# Editing a minibinder against a PfkB family carbohydrate kinase

The target is a PfkB family carbohydrate kinase from Alphaproteobacteria, possibly just one domain of it.

Target sequence: MLNPAPARALHPSIFKHVDVLIPNESELRILLGLKPDDPSPSRDLAIRLRRLGVGTVVVTLGREGVLILSDEHDLHIRAPEVAVVDTTGAGDAFCSGFAVALAEGKSIPEAARYGTLCGSWACTKLGVVPSLGRRHEIEAFAKEIQ

Starting binder: RLLVLMMQSPDRATGIFKDKDDDWEVVSLFREDGKLVLIVSRLEGDGLVEIERYEFENVEEFIENEGKFDSKEPKEVINFALEFFQ

This is the structural model for those sequences.
Amino acid sequence: MLNPAPARALHPSIFKHVDVLIPNESELRILLGLKPDDPSPSRDLAIRLRRLGVGTVVVTLGREGVLILSDEHDLHIRAPEVAVVDTTGAGDAFCSGFAVALAEGKSIPEAARYGTLCGSWACTKLGVVPSLGRRHEIEAFAKEIQ
Amino acid sequence: RLLVLMMQSPDRATGIFKDKDDDWEVVSLFREDGKLVLIVSRLEGDGLVEIERYEFENVEEFIENEGKFDSKEPKEVINFALEFFQ
Repeated sequence: MLNPAPARALHPSIFKHVDVLIPNESELRILLGLKPDDPSPSRDLAIRLRRLGVGTVVVTLGREGVLILSDEHDLHIRAPEVAVVDTTGAGDAFCSGFAVALAEGKSIPEAARYGTLCGSWACTKLGVVPSLGRRHEIEAFAKEIQ
Repeated sequence: RLLVLMMQSPDRATGIFKDKDDDWEVVSLFREDGKLVLIVSRLEGDGLVEIERYEFENVEEFIENEGKFDSKEPKEVINFALEFFQ
């Protein structure tokens, strides 16, 4: 296991190669050389990452959803309230859903919305759900929780 | 081209990118059971399919074997993750 404590600031030139950076809140802080529990607002920290050259920053906020900051967007996409069984695999489900949506030509906000649904769906399942739920399962889930 | 970098945990990072041939690839780098693991996946249908897996004992072994990877692998993803994991 790699443990990134104490945090170190990354070399700034690396961020210019990243079109979309998707950290959670503690990783956002670590990427900027801060302690993982730094009290600064995550939105302010995301703005700092954009100034270092990242085109779009998407911060995952757990049950609060995701925050998207770019030249074109300043959005908070809320996650649905669900009966959480097990959060293991939620990140992988988000990642897979985000990738599928991008490959289908969806915008970054659309991909983040789908990824959030996939992550929330995974939270309603026990154990590791290593693959993305099938589209019809995600769509049925979305109708059920509206 | 387009590079999306997702941080999933302190010891797991994933890059999503579109190569010259418009094929989407997903590269994950993480630590499992004390080893450094690199997985290359491709989008097939509506899911990800693992197509390559590499395991190294540590970051030093990974660096010594960097030349094994296809030149089309996104070195930027790997270098970013290695700096983050340090």

Every structure and every effect on binding described here is a computational prediction, not a measurement.

## Round 1: Phe84 to His

Once Phe84 becomes His, the binder is predicted to hold the target more loosely. From the binder's second helix, the phenyl ring rests against the target's Glu27, Ile30 and Leu31. Histidine leaves all three and only grazes the target's Leu10. A smaller, more polar ring probably suits this largely greasy patch less well, and Phe84 stays.

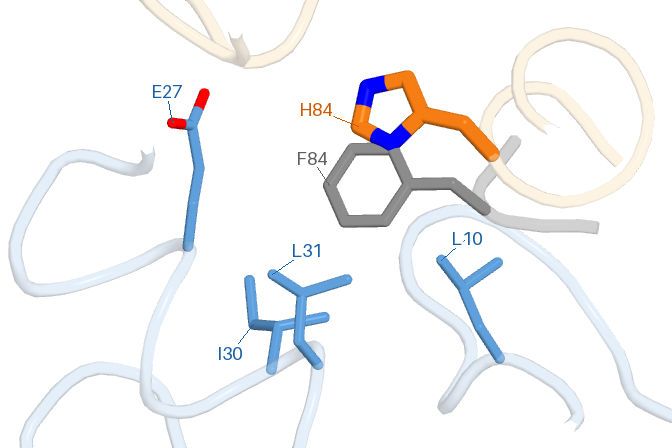
Phe84 to His, with the old side chain in gray, the new one in orange, and the target's Leu10, Glu27, Ile30 and Leu31 in blue. Here and below, any dashes link polar atoms that lie close in one sampled model; some don't hold up in repeat predictions, and the text doesn't count them.

## Round 2: Pro10 to Trp

With Trp in place of Pro10, the binder is modelled to bind about as strongly as the working design. This loop proline only brushes the target's Glu27, while tryptophan reaches the target's Ile30. The added hydrophobic contact brings no clear benefit, so proline remains.

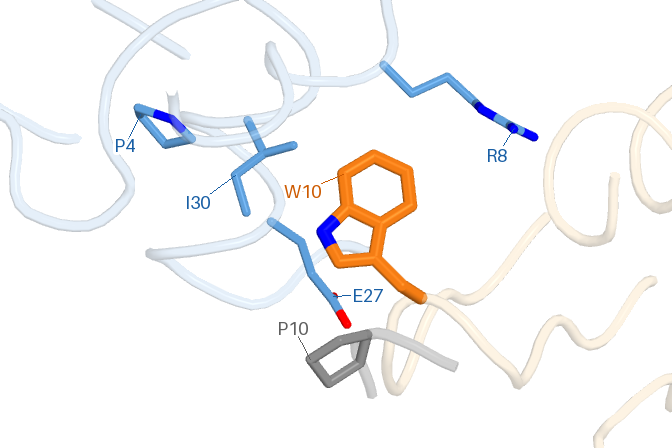
Pro10 to Trp, near the target's Glu27 and Ile30.

## Round 3: Pro10 to Asn

The Pro10 to Asn variant looks no different in predicted binding. Asparagine makes only glancing contact with the target's Glu27 and Ile30. Rigid, bulky and polar residues all fare alike here, suggesting that the interface depends little on this side chain. Pro10 is kept.

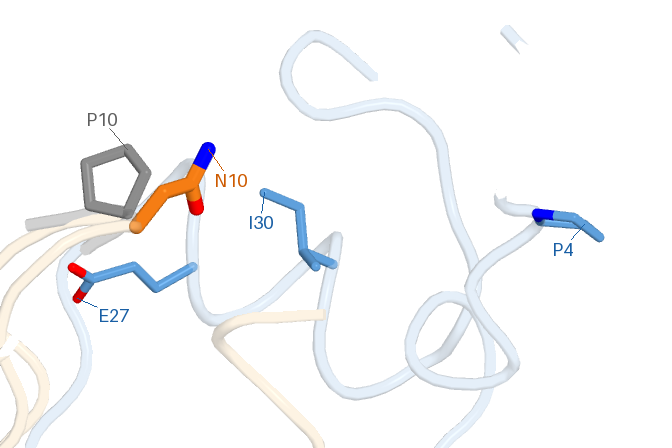
Pro10 to Asn, beside the target's Pro4, Glu27 and Ile30.

## Round 4: Leu43 to Val

Leu43 to Val is a large predicted gain for binding. Leucine, on the binder's fourth strand, lies against Ala99 and Val100 of a target helix. Valine keeps both and adds the target's Ala103. Nearby, the binder's loop residue Asp46 gains a salt bridge to the target's Arg134, and both leans on the target's Arg135 and hydrogen-bonds to its backbone.

Valine is shorter than leucine, and its branching near the backbone suits strands. It may let the sheet settle closer to the helix, bringing Asp46 within reach of the arginines. Val43 joins the working design.

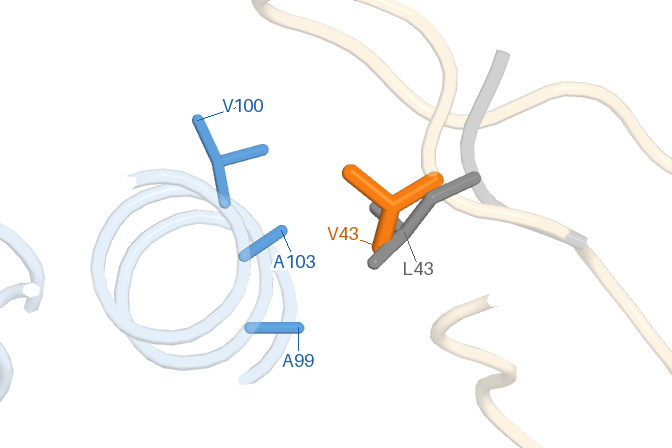
Leu43 to Val, facing the target's Ala99, Val100 and Ala103.

## Round 5: Gln8 to His

Compared with the working design, Gln8 to His is predicted to preserve affinity. Glutamine, on the first strand, hydrogen-bonds to the target's Asp92 and uses its backbone to bond to the target's Glu27. Histidine keeps both bonds and also rests against the target's Gly91 and Asp92. Either side chain seems able to serve the aspartate, and Gln8 stays.

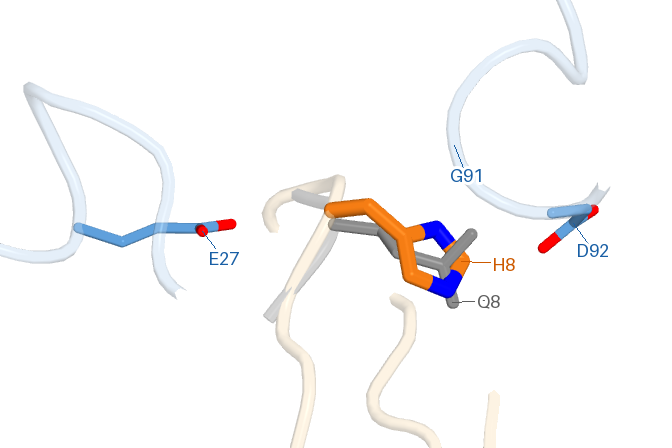
Gln8 to His, among the target's Glu27, Gly91 and Asp92.

## Round 6: Gln86 to Glu

With Gln86 changed to Glu, the binder is expected to bind about as tightly. This final residue of the chain only skims the target's Pro6, and glutamate finds no lasting partner. A charge on a loose chain end probably faces solvent. The edit is set aside.

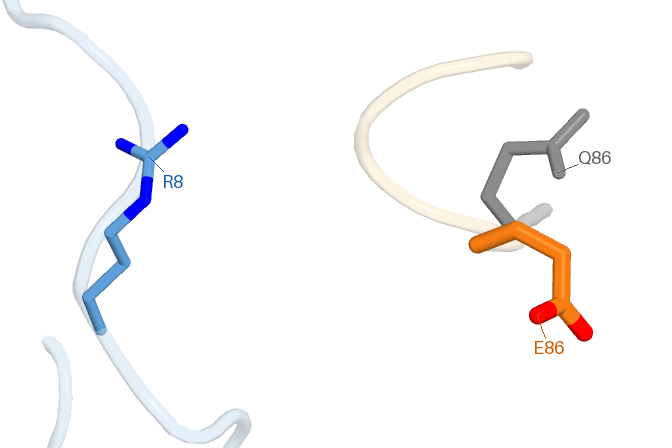
Gln86 to Glu, with the target's Arg8.

## Round 7: Ser9 to Asp

Once Ser9 becomes Asp, the binder holds the target much as before in the prediction. At the end of the first strand, both residues bond to the target's Glu27 through their backbone. Aspartate adds a hydrogen bond to the target's Asn24, but also presses its negative charge close to Glu27, and the binder's Met7 loses touch with the target's Pro23. These effects may cancel. Ser9 remains.

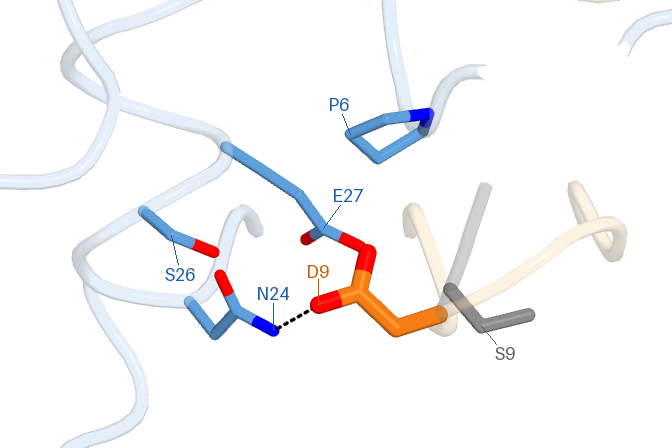
Ser9 to Asp, near the target's Asn24, Ser26 and Glu27.

## Round 8: Pro74 to Arg

With Arg in place of Pro74, the binder is modelled to bind more strongly than the working design. Neither residue, in the second helix, has a lasting contact with the target. The only addition is between the binder's Met7 and the target's Leu21, so the contacts hardly explain the result. Replacing proline might change how the helix sits, but that is a guess. Arg74 is carried forward alongside Val43.

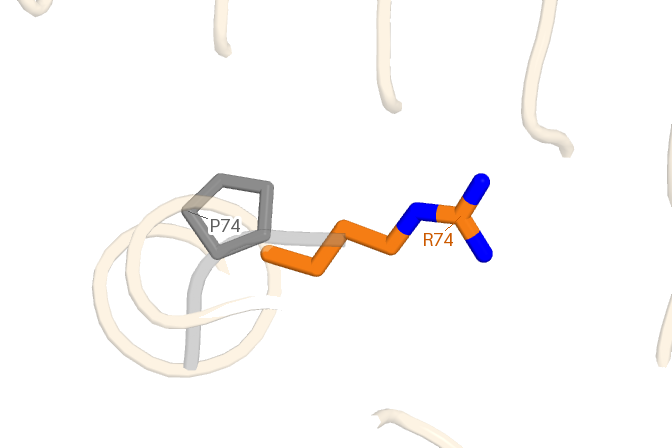
Pro74 to Arg, with no target residue close enough to be drawn.

## Round 9: Leu5 to Val

The Leu5 to Val variant appears unchanged in predicted binding. Here the binder's first strand pairs with a target strand through backbone hydrogen bonds to Val20 and Ile22. Valine preserves those bonds and leucine's contact with the target's Val18, and adds one with the target's Leu21. Either aliphatic side chain seems adequate, and Leu5 stays.

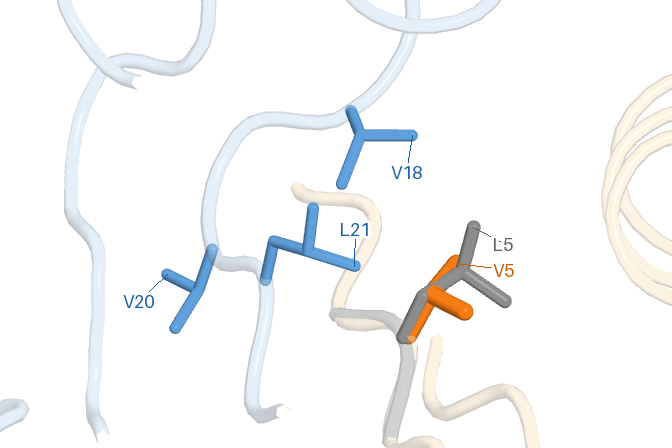
Leu5 to Val, alongside the target's Val18, Val20 and Leu21.

## Round 10: Leu3 to His

Leu3 to His is a predicted loss for binding. Histidine retains the first strand's backbone pairing with the target's Asp19 and Val20, but drops a further bond from the binder's backbone to Asp19. Next door, the binder's Leu2 comes away from the target's Asp19 and Leu102.

Other contacts shuffle: the binder's Phe80, for example, trades the target's Phe15 for Leu10. The start of the strand may be less well seated, so Leu3 is kept.

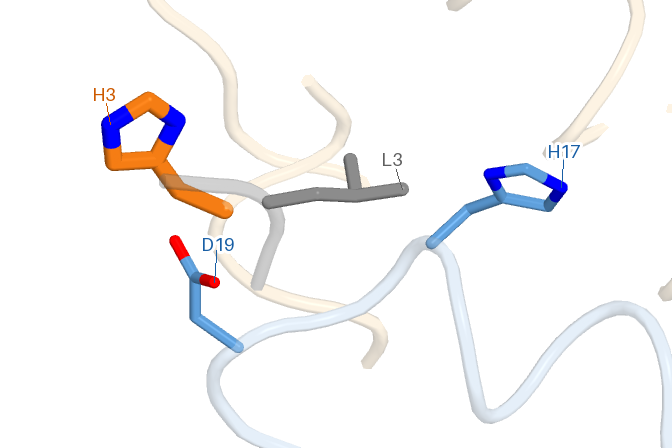
Leu3 to His, beside the target's His17 and Asp19.

## Round 11: Gln86 to Tyr

Relative to the working design, Gln86 to Tyr is predicted to leave affinity about level. Glutamine now has a faint contact with the target's Arg8, and tyrosine holds on to nothing consistently. Like the acid before it, the ring seems to have little to work with at the chain's end. Gln86 remains.

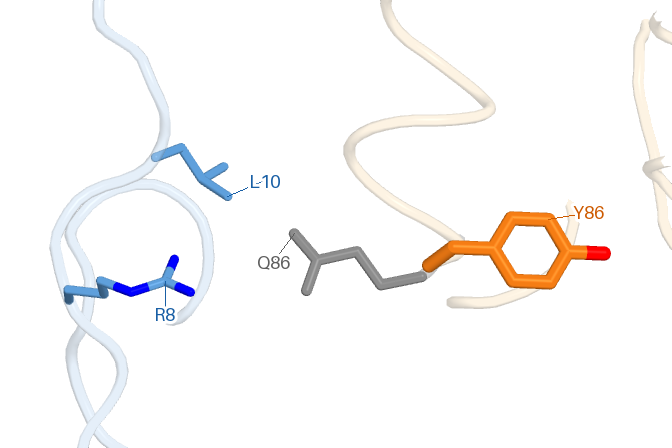
Gln86 to Tyr, near the target's Arg8 and Leu10.

## Round 12: Thr14 to Ser

With Thr14 changed to Ser, the binder is expected to bind about as well. Threonine, on the second strand, sits against the target's Cys95. Serine lacks its methyl group and only grazes that residue, while the binder's Met7 picks up the target's Leu31. The methyl appears dispensable, but removing it offers no advantage, so Thr14 stays.

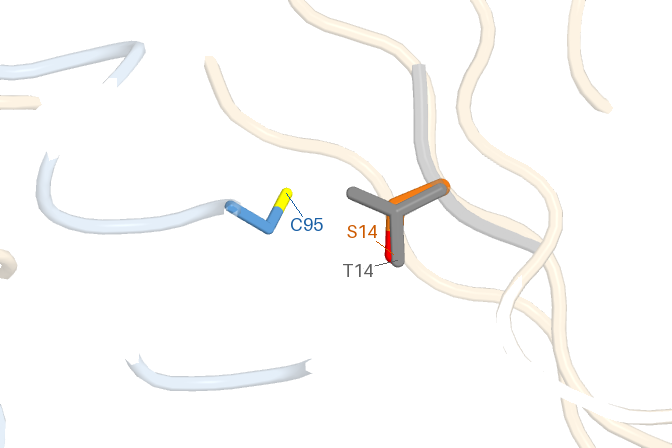
Thr14 to Ser, opposite the target's Cys95.

## Round 13: Leu2 to Asp

Once Leu2 becomes Asp, the binder is predicted to grip the target less firmly. Just ahead of the first strand, leucine touches the target's Asp19 and Leu102. Aspartate loses Leu102 and scarcely reaches Asp19. The binder's Ile16 also leaves the target's Phe98, and a few contacts gained elsewhere do not compensate.

The likely cost is the loss of hydrophobic cover, perhaps worsened by placing one acid near another. Leu2 is retained.

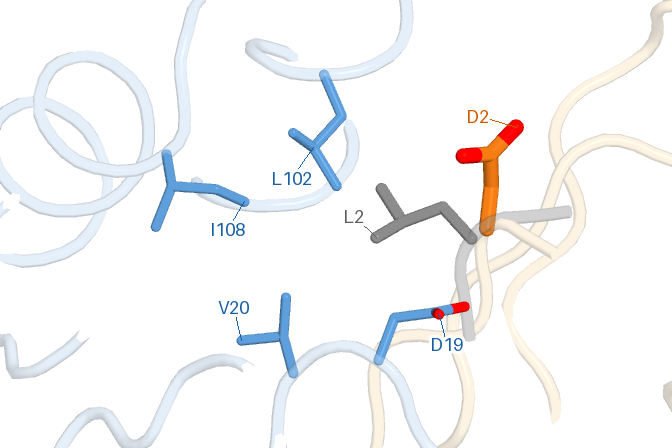
Leu2 to Asp, with the target's Asp19, Val20, Leu102 and Ile108.

## Round 14: Leu3 to Asn

With Asn in place of Leu3, the binder is modelled to bind more weakly than the working design. As with histidine, pairing with the target's Asp19 and Val20 survives, but the extra backbone bond to Asp19 disappears.

This time the binder's Leu2 keeps its contacts, so their loss cannot explain both results. Leucine may simply hold the local backbone in a better position than either polar replacement, and it stays.

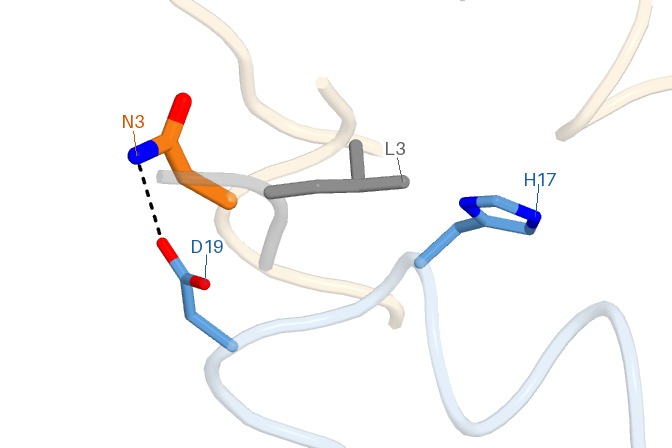
Leu3 to Asn, next to the target's His17 and Asp19.

## Round 15: Leu2 to Phe

The Leu2 to Phe variant comes out about even in predicted binding. Phenylalanine keeps the target's Asp19 and exchanges Leu102 for Val20 and Ile108. Farther off, the binder's Met7 and Phe80 lose the target's Leu21 and Val18, respectively. Taken with the aspartate result, this suggests that hydrophobic character matters more here than exact shape. Leu2 remains.

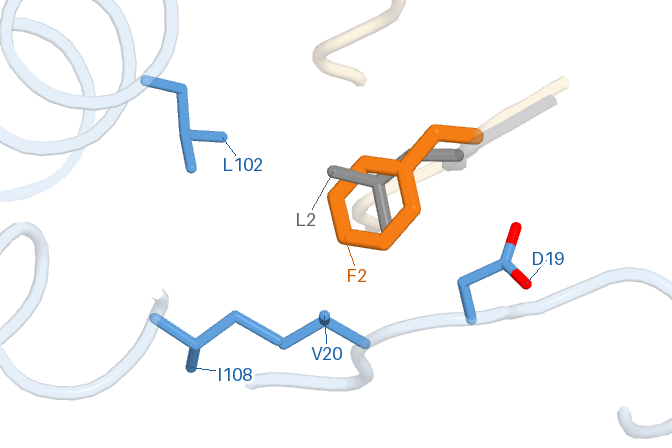
Leu2 to Phe, among the target's Asp19, Val20, Leu102 and Ile108.

## Round 16: Ile16 to Tyr

Ile16 to Tyr is a large predicted loss for binding. From the second strand, isoleucine nestles against Cys95, Phe98 and Ala99 on the target helix. Tyrosine still touches Cys95 and Ala99 and adds a hydrogen bond to the backbone of Cys95, but it loses Phe98. The binder's Met6 also parts from the target's Gly91.

The long ring is probably too bulky for this close fit between sheet and helix, and Ile16 stays.

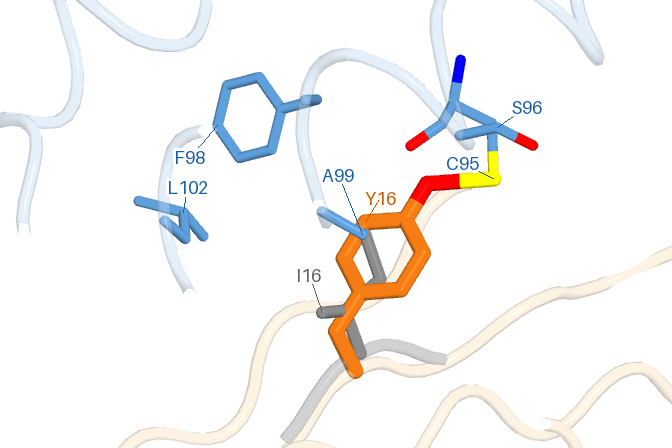
Ile16 to Tyr, facing the target's Cys95, Phe98 and Ala99.

## The final design

The best design of the run combines Leu43 to Val with Pro74 to Arg. It is predicted to bind far better than the starting binder, and its interface is modelled with confidence.

Final binder: RLLVLMMQSPDRATGIFKDKDDDWEVVSLFREDGKLVLIVSRVEGDGLVEIERYEFENVEEFIENEGKFDSKERKEVINFALEFFQ

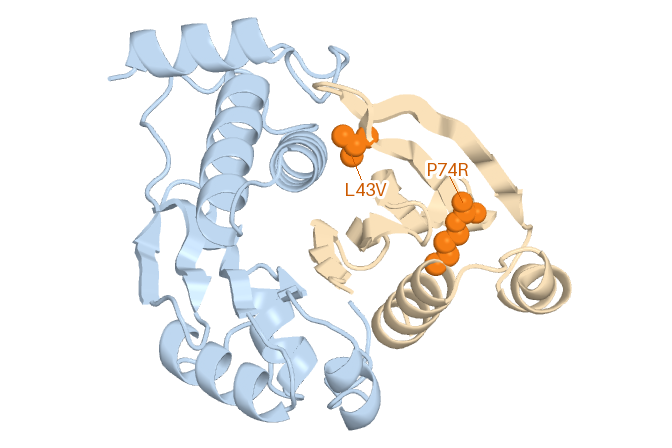
The final complex, with the target in pale blue, the binder in pale orange, and the changed side chains, Val43 and Arg74, as orange spheres.

## What this target wants

The predictions favor a binder strand that pairs with the target's Asp19, Val20 and Ile22, using the backbone of binder residues 3, 5 and 7. Hydrophobic side chains run along it, including the binder's Val4 and Met6, which were never varied. Leu or Phe suits binder position 2, Leu suits 3, and Leu or Val suits 5. Asp at 2 and His or Asn at 3 are best avoided.

Against the target helix from Cys95 to Ala103, the predictions favor compact, branched hydrophobic residues: Val over Leu at binder position 43, and Ile over Tyr at 16. Extra bulk here looks costly. On the binder's second helix, Phe80 and Phe84 cover the hydrophobic surface around the target's Leu31, and His is a poorer fit at 84. Arg is preferred to Pro at 74, for reasons that remain unclear.

The modelled polar contacts pair Gln or His at binder position 8, along with the binder's Arg12, with the target's Asp92, and the binder's Asp46 with the target's Arg134 and Arg135. Binder positions 9, 10, 14 and 86 tolerate the substitutions tried, with no predicted gain.